A binder for this site on the addiction module antidote protein (HigA family, from Burkholderiales) faces a mixed chemical problem. Charged side chains, small hydroxyl groups, exposed backbone and nonpolar patches lie close together across helices and loops, and covering any polar group means displacing the water around it.

Target sequence: MFKNGMRPIHPGEILVEDYIKPMGVSVRAVSLALHVPYSRLSEITKGERGVSADTALRLERYFGSEAQGWLNLQSAYDLRIAEMSAGKAIAKAIKPLASTT

Starting binder, a 70-residue minibinder: GKYTDEEIEEILGPSGFEDFQYYRKKAKSPEEAAEKAKNLAVELASGQGIAINPDIILDYYLDIKEQQQQ

Predicted structure:
């Protein structure tokens, strides 16, 4: 993989490193403030669960960060994971339209 | 299952229903489903003040798995 092949960065890592840690709040305190089950936020911060639109809206209200930004981060993560897991198989199975004409 | 998706969503609210649906997809055994249902019920009660019997959540999880295995 070339230099641009850095590991995928889950939105939960951004949430922890750029918001939770700098502001000195606990994951439990954030989950209470967002009115979501602790397990949802805990799993997101561990990279085990994605940020849904519902979560993104709550994060925007609480932290001020745009909900679309969270969804963009999630989409970028999902695409990277899909490329790593299925990219070669997709390239093998599907020919570009220009190459089939 | 005695409850429809709409009835469960009204009880849990839209946010709680998202977690309900998330965990029904994750449960791979009846034992795991029971554990997830109990944990979710506790978290909703303590965090959002939503009282729901975990057996209702469990019955719904098991009904969905049965339908998916047709």
């Amino acid at each position: 993989m070339f230099k641009n092949g850095m590991r995928p960065i889950h939105p939960g890592e951004i949430l922890v490193e750029d918001y939770i840690k700098p502001m000195g709040v606990s994951v439990r305190a954030v989950s209470l403030a967002l009115h979501v089950p602790y397990s949802r936020l805990s799993e997101i911060t561990k990279g085990e669960r994605g940020v849904s639109a519902d979560t993104a809206l709550r994060l925007e209200r609480y932290f001020g960060s745009e909900a679309q930004g969270w969804l963009n981060l999630q989409s970028a993560y999902d695409l990277r994971i899909a490329e790593m897991s299925a990219g070669k198989a997709i390239a093998k199975a599907i020919k570009p339209l220009a190459s089939t004409t | 299952g005695k409850y429809t998706d709409e009835e469960i969503e009204e009880i849990l609210g839209p946010s709680g229903f998202e977690d309900f649906q998330y965990y029904r997809k994750k449960a791979k055994s009846p034992e795991e489903a029971a554990e997830k249902a109990k944990n979710l019920a506790v978290e909703l009660a303590s965090g959002q003040g939503i009282a729901i019997n975990p057996d209702i959540i469990l019955d719904y999880y098991l009904d969905i798995k049965e339908q998916q295995q047709q």

All structures and outcomes here come from computational prediction, and none has been confirmed by experiment. Each mutant is built on, and compared with, the best design so far, called the template.

## Mutant 1: positions 18 and 44

Two changes come together: glutamate 18 to asparagine and leucine 44 to glycine. In the binder's second helix, Glu18 forms a salt bridge with target Arg40, hydrogen bonds to Ser52 and sits near the like-charged Asp54. Leu44, in the third helix, grazes target Pro37.

The mutant scores far below the template and is set aside. It has no reliable bound arrangement. Losing a charge pair or loosening the helix with glycine could be responsible, and the two cannot be separated.

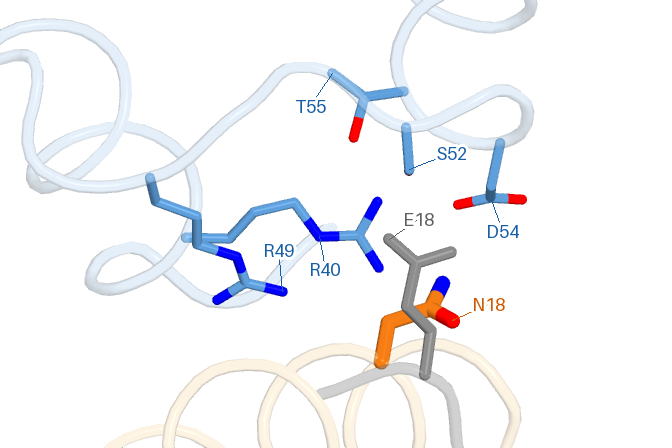
Glutamate 18 (gray) to asparagine (orange), overlaid on the template's pose, with target Arg40, Ser52 and Asp54 in blue. In every panel, a dashed line is a polar contact in that particular model; the description keeps to bonds found in a majority of the models.

## Mutant 2: position 43

The change is glutamate 43 to leucine, in the third helix. Glu43 rests against target Pro37 and Ser39, hydrogen bonding to both the backbone and side chain of that serine.

The modelled interface deteriorates sharply, and the template stands. The binder's placement becomes uncertain, probably because leucine offers similar bulk without any side-chain hydrogen bonding.

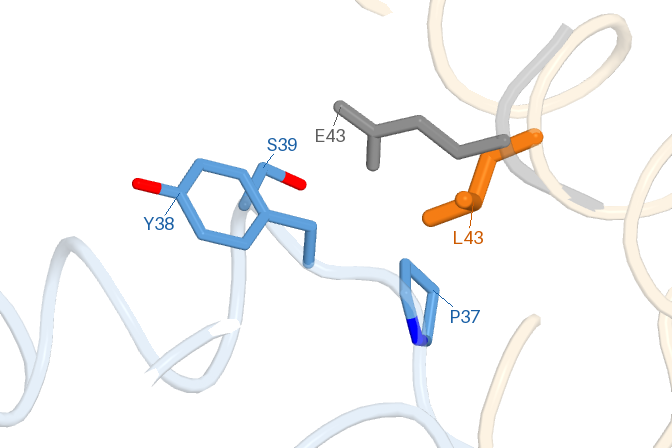
Glutamate 43 to leucine, overlaid on the template's pose beside target Pro37, Tyr38 and Ser39.

## Mutant 3: position 47

Changing glycine 47 to alanine adds a methyl group to the third helix, where glycine only brushes target Leu32.

Predicted affinity rises greatly, and this mutant becomes the template. Ala47 nestles against target His35 and Val36, and its backbone hydrogen bonds to His35. Binder Leu44 now settles on Pro37, although Asp19 loses its packing against target Arg40 and Gln48 its bond to the target's Val36 backbone. The methyl probably fills a small gap while steadying the helix.

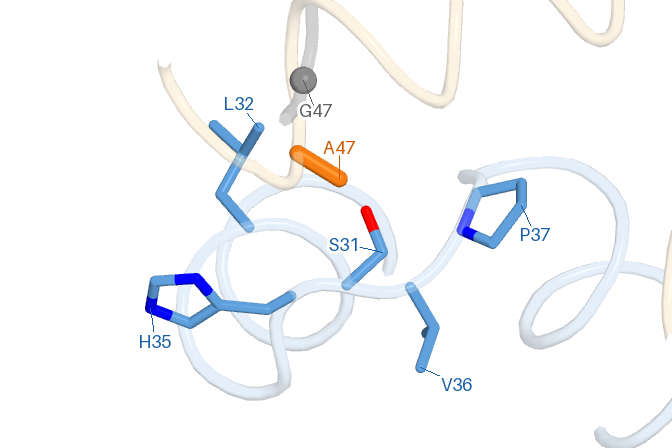
Glycine 47 to alanine, with target Leu32, His35 and Val36.

## Mutant 4: position 65

Here the change is lysine 65 to leucine, at a fourth-helix position with no persistent target contact.

The mutant scores above the template and replaces it. Leu65 makes no lasting contact either, while binder Tyr23 gains a hydrogen bond to target Arg49. An indirect effect through the binder's fold is possible, but the contacts offer no clear explanation.

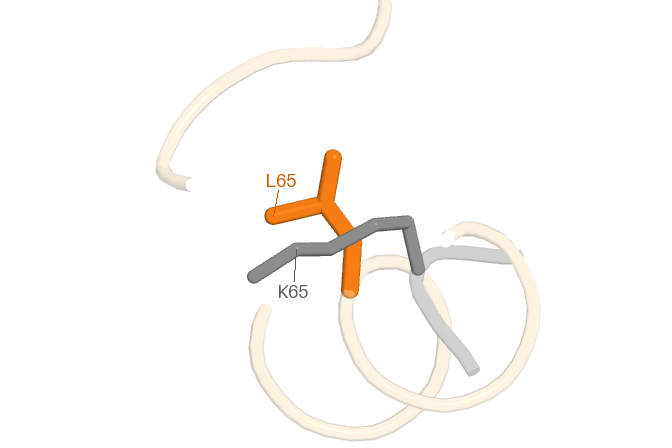
Lysine 65 to leucine, with the old binder overlaid on the new pose and no target residue near enough to draw.

## Mutant 5: positions 40 and 46

This mutant combines leucine 40 to methionine with serine 46 to glutamate, both in the third helix. Leu40 makes glancing contact with target Pro37, as Ser46 does with target Leu32.

The modelled interface improves, and both changes are carried forward. Met40 now lies against Pro37 and Glu46 against Leu32. Binder Asp19 regains its packing on Arg40, and Tyr22 and Tyr23 gain hydrogen bonds to the target's Glu48 backbone and Ser39, respectively. Target Arg49 loses its links to Glu18 and Tyr23, and His35 its bond to Ala47. Longer side chains plausibly reach the nonpolar surface better, though neither change can be credited alone.

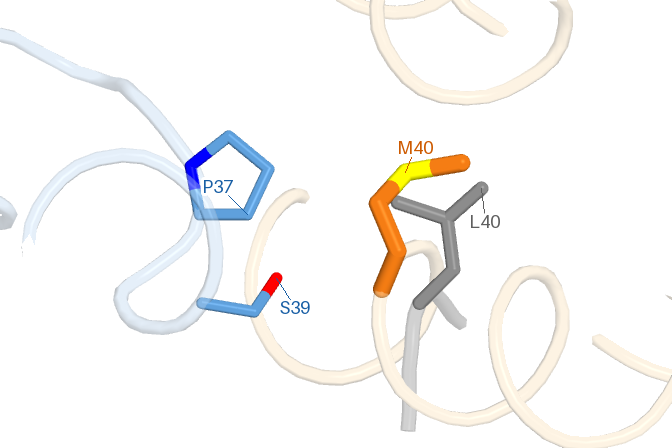
Leucine 40 to methionine, with target Pro37 and Ser39.

## Mutant 6: position 19

The change is aspartate 19 to tyrosine. From the second helix, Asp19 touches target Pro37 and Arg40 and forms salt bridges with both Arg40 and Arg49.

Predicted affinity falls steeply, so Asp19 stays. No dependable pose emerges. A bulky neutral ring presumably cannot replace a compact carboxylate that serves two arginines.

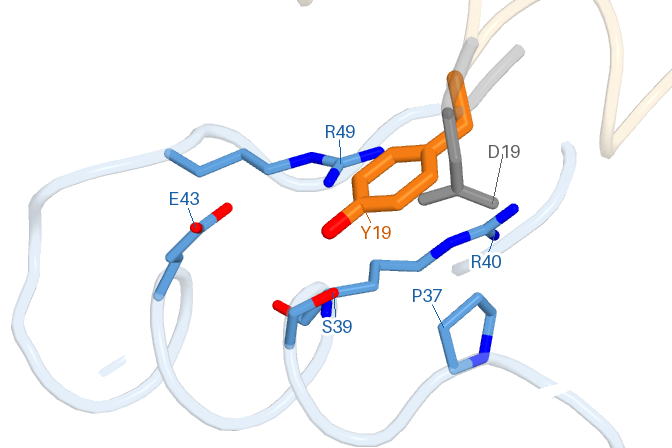
Aspartate 19 to tyrosine, overlaid on the template's pose near target Pro37, Arg40 and Arg49.

## Mutant 7: position 44

Changing leucine 44 to phenylalanine puts an aromatic ring where the template's leucine leans on target Pro37.

This mutant is predicted to bind much more weakly and is dropped. Phe44 still meets Pro37, but binder Tyr23 loses its bond to Ser39 and Ala47 its contact with Leu32. Rings often stack well on proline, yet this one may push the neighbouring contacts out of alignment.

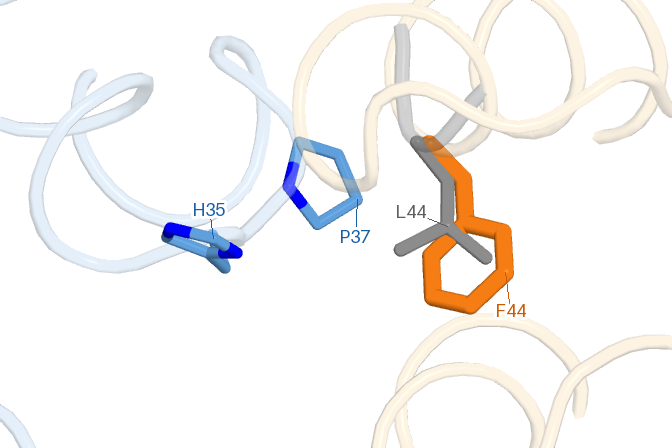
Leucine 44 to phenylalanine, with target His35 and Pro37.

## Mutant 8: positions 18 and 47

Glutamate 18 to asparagine is now paired with alanine 47 to isoleucine. Glu18 engages target Arg40 and Ser52, while Ala47 fits against target Leu32, His35 and Val36.

The pair scores far below the template, and neither change is kept. The binder cannot be placed with confidence. Branched isoleucine may crowd a space that suits a methyl group, but the lost charge at position 18 could equally be the cause.

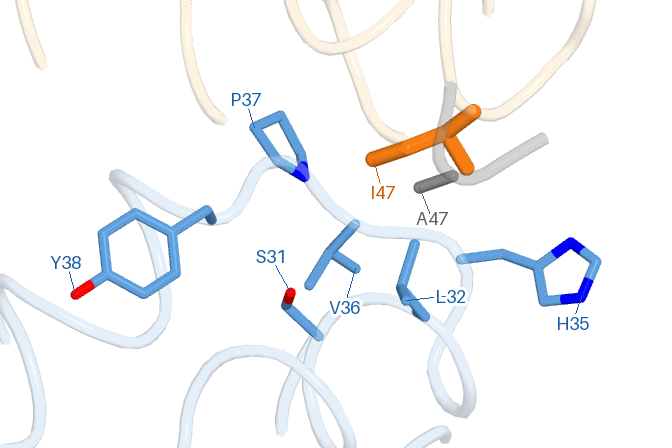
Alanine 47 to isoleucine, with target Leu32, His35 and Val36.

## Mutant 9: position 44

The change leucine 44 to tyrosine brings a ring and a hydroxyl to the contact with target Pro37.

The modelled interface deteriorates greatly, and leucine is retained. Tyr44 keeps the proline contact, and binder Ala47 regains its backbone bond to His35. However, Tyr23 loses its bond to target Ser39, and Ala47 and Gln48 lose their packing on target Leu32 and His35, respectively. As with phenylalanine, the ring seems too large.

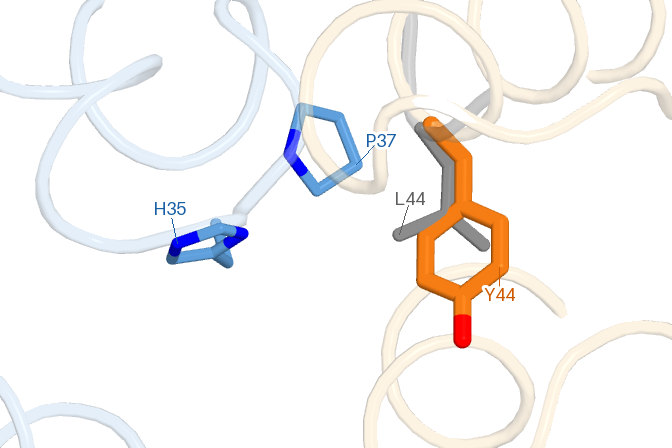
Leucine 44 to tyrosine, with target His35 and Pro37.

## Mutant 10: position 18

Changing glutamate 18 to arginine reverses the charge of a residue that pairs with target Arg40, bonds to Ser52 and lies close to Asp54.

Predicted affinity falls a long way, leaving the template unchanged. The prediction settles on no trustworthy pose. Arginine could in principle pair with Asp54, but trading attraction to Arg40 for repulsion probably costs more.

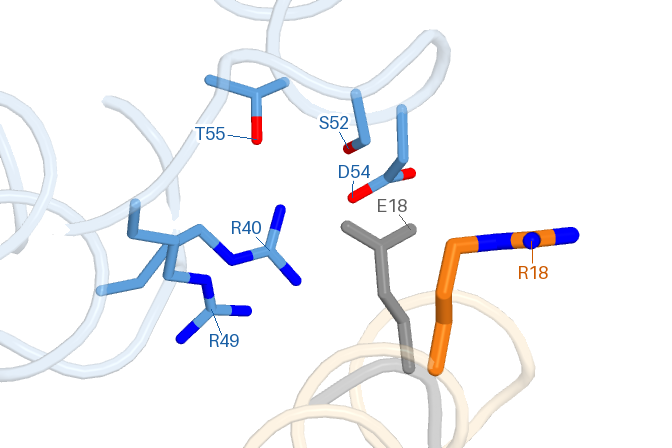
Glutamate 18 to arginine, overlaid on the template's pose among target Arg40, Arg49, Ser52 and Asp54.

## Mutant 11: position 43

The change is glutamate 43 to serine. In this template, Glu43 lies along target Pro37, Tyr38 and Ser39, hydrogen bonding to the backbone of the latter two and to the Ser39 hydroxyl.

The mutant scores far below the template and is discarded. Ser43 keeps the Pro37 contact and the Tyr38 backbone bond but no longer engages Ser39. Binder Tyr22 also loses its bond to Glu48, and Glu46 its contact with Leu32. Serine appears too short, and it lacks the charge that strengthens such bonds.

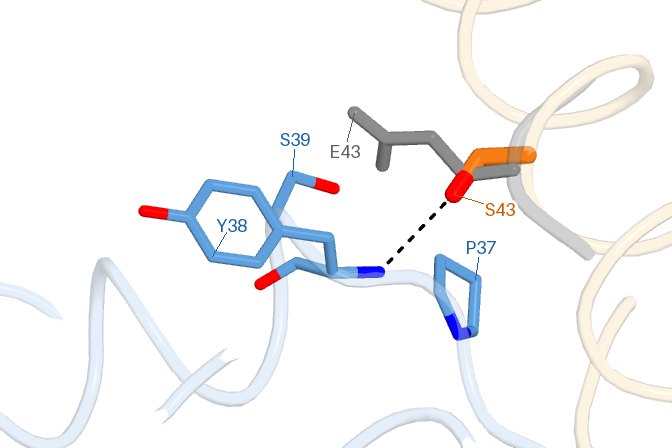
Glutamate 43 to serine, with target Pro37, Tyr38 and Ser39.

## Mutant 12: position 18

With glutamate 18 to tryptophan, a large aromatic group replaces the partner of target Arg40 and Ser52.

The result is predicted to bind far more weakly and is not kept. Trp18 spreads over target Arg40, Arg49 and Ser52, with neither the salt bridge nor the hydrogen bond. Added packing and relief from the nearby Asp54 charge apparently cannot repay those losses.

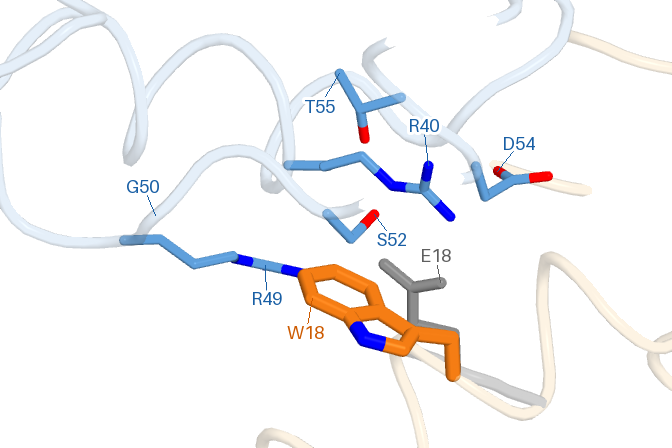
Glutamate 18 to tryptophan, with target Arg40, Arg49 and Ser52.

## Mutant 13: positions 43 and 61

Glutamate 43 to alanine accompanies tyrosine 61 to phenylalanine. Glu43 holds the target stretch from Pro37 to Ser39, whereas Tyr61, in the fourth helix, has no consistent target contact.

The modelled interface deteriorates severely, and the template stands. The bound arrangement is uncertain. Losing the carboxylate is the likelier cause, given the other changes at position 43, though position 61 may contribute.

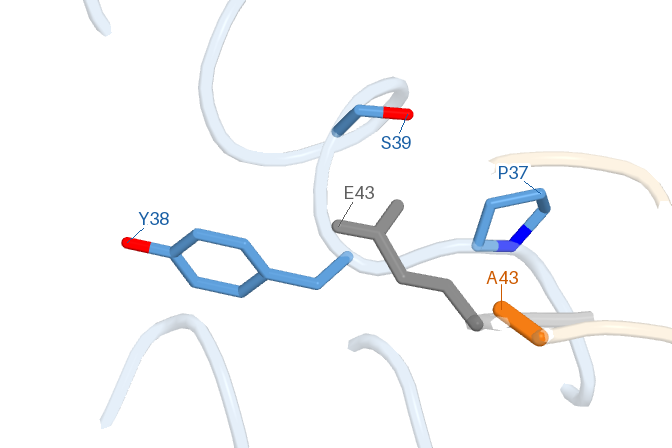
Glutamate 43 to alanine, overlaid on the template's pose beside target Pro37, Tyr38 and Ser39.

## Mutant 14: position 19

Changing aspartate 19 to glutamine substitutes a longer, neutral amide for the acid that bridges target Arg40 and Arg49.

Predicted affinity falls sharply, so aspartate remains. The binder finds no convincing placement. Since an amide and an aromatic ring both fare badly, the negative charge probably matters, perhaps along with the short reach.

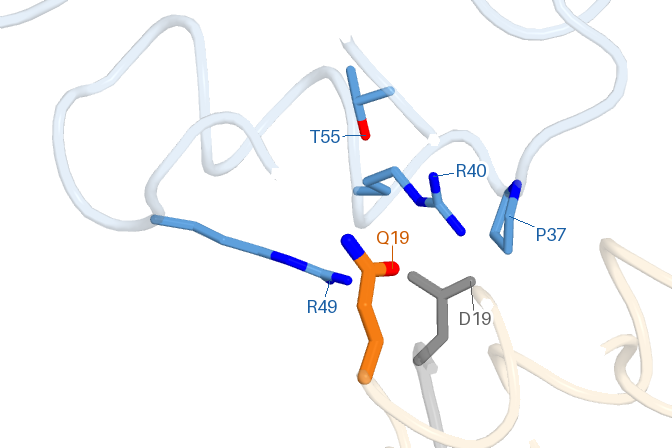
Aspartate 19 to glutamine, overlaid on the template's pose near target Arg40 and Arg49.

## Mutant 15: position 48

The change is glutamine 48 to histidine, in the third helix. Gln48 rests on target His35 and hydrogen bonds to its backbone.

This mutant scores far below the template and is set aside. His48 makes the same kinds of contact, so the contacts leave the drop unexplained.

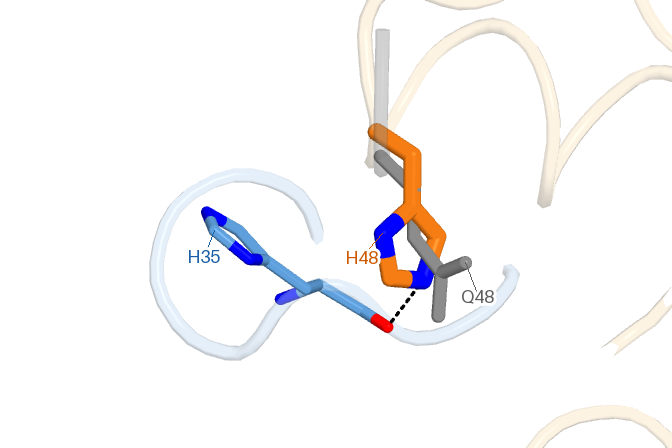
Glutamine 48 to histidine, with target His35.

## Mutant 16: position 43

Glutamate 43 to arginine places a positive group where the acid hydrogen bonds to target Tyr38 and Ser39.

The mutant is predicted to bind much more weakly, and glutamate stays. No reliable pose results. Arginine's side chain donates hydrogen bonds, so it is probably a poor partner for backbone NH groups that need an acceptor.

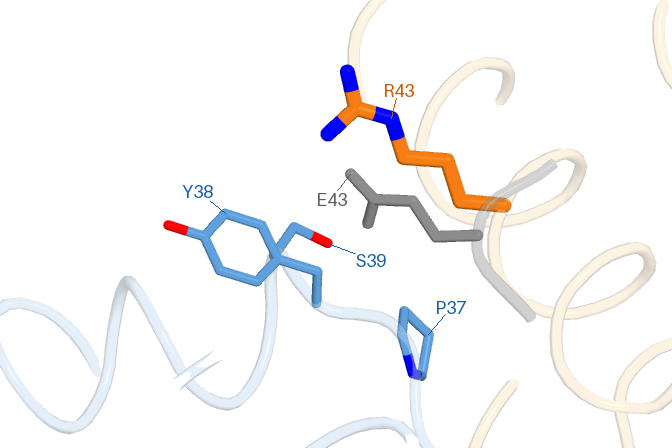
Glutamate 43 to arginine, overlaid on the template's pose beside target Pro37, Tyr38 and Ser39.

## Mutant 17: positions 22 and 43

The changes are tyrosine 22 to glutamine and glutamate 43 to isoleucine. Tyr22, in the second helix, lies against target Arg49 and bonds to the Glu48 backbone, while Glu43 engages target Pro37 through Ser39.

The modelled interface deteriorates greatly, and both changes are dropped. The pose is too uncertain to assign contacts. Isoleucine's inability to replace the carboxylate's hydrogen bonds may be explanation enough, so the effect at position 22 remains unknown.

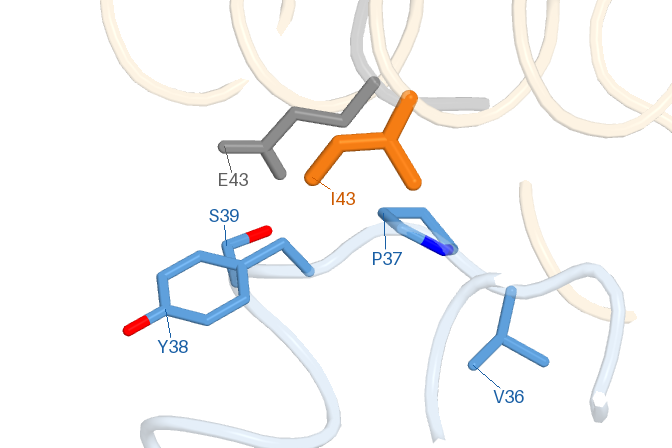
Glutamate 43 to isoleucine, overlaid on the template's pose beside target Val36, Pro37, Tyr38 and Ser39.

## What the target wants

The best design is mutant 5, which scores far above the start. It carries glycine 47 to alanine, lysine 65 to leucine, leucine 40 to methionine and serine 46 to glutamate, and its interface is predicted with confidence.

Final sequence: GKYTDEEIEEILGPSGFEDFQYYRKKAKSPEEAAEKAKNMAVELAEAQGIAINPDIILDYYLDILEQQQQ

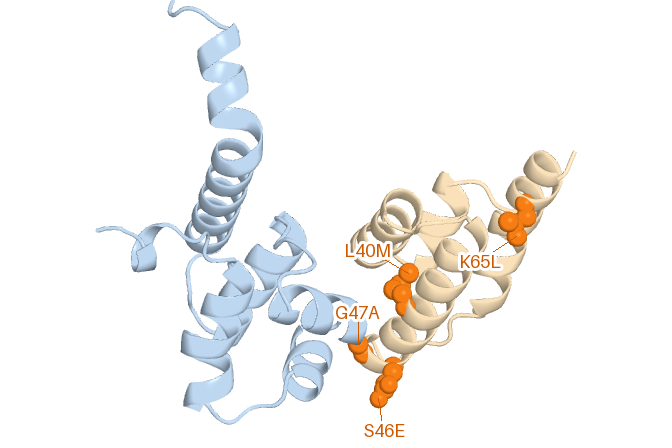
The final complex, with the target pale blue, the binder pale orange and the side chains that differ from the start as orange spheres.

The predictions favor three acidic anchors on the binder: Glu18 for target Arg40 and Ser52, Asp19 for Arg40 and Arg49, and Glu43 for the Tyr38 and Ser39 backbone and the Ser39 hydroxyl. Binder Ser15, Tyr22 and Tyr23 add hydrogen bonds around them, though their individual worth is untested.

Along the target surface from Leu32 to Pro37, the predictions favor closely fitted side chains: a small alanine at binder position 47, an aliphatic leucine at 44 and glutamine rather than histidine at 48. The longer Met40 and Glu46 are favored as a pair, and Leu65 helps without steady target contact. The changes to avoid, by these predictions, are neutralizing or reversing any of the three acids and placing an aromatic ring at position 44.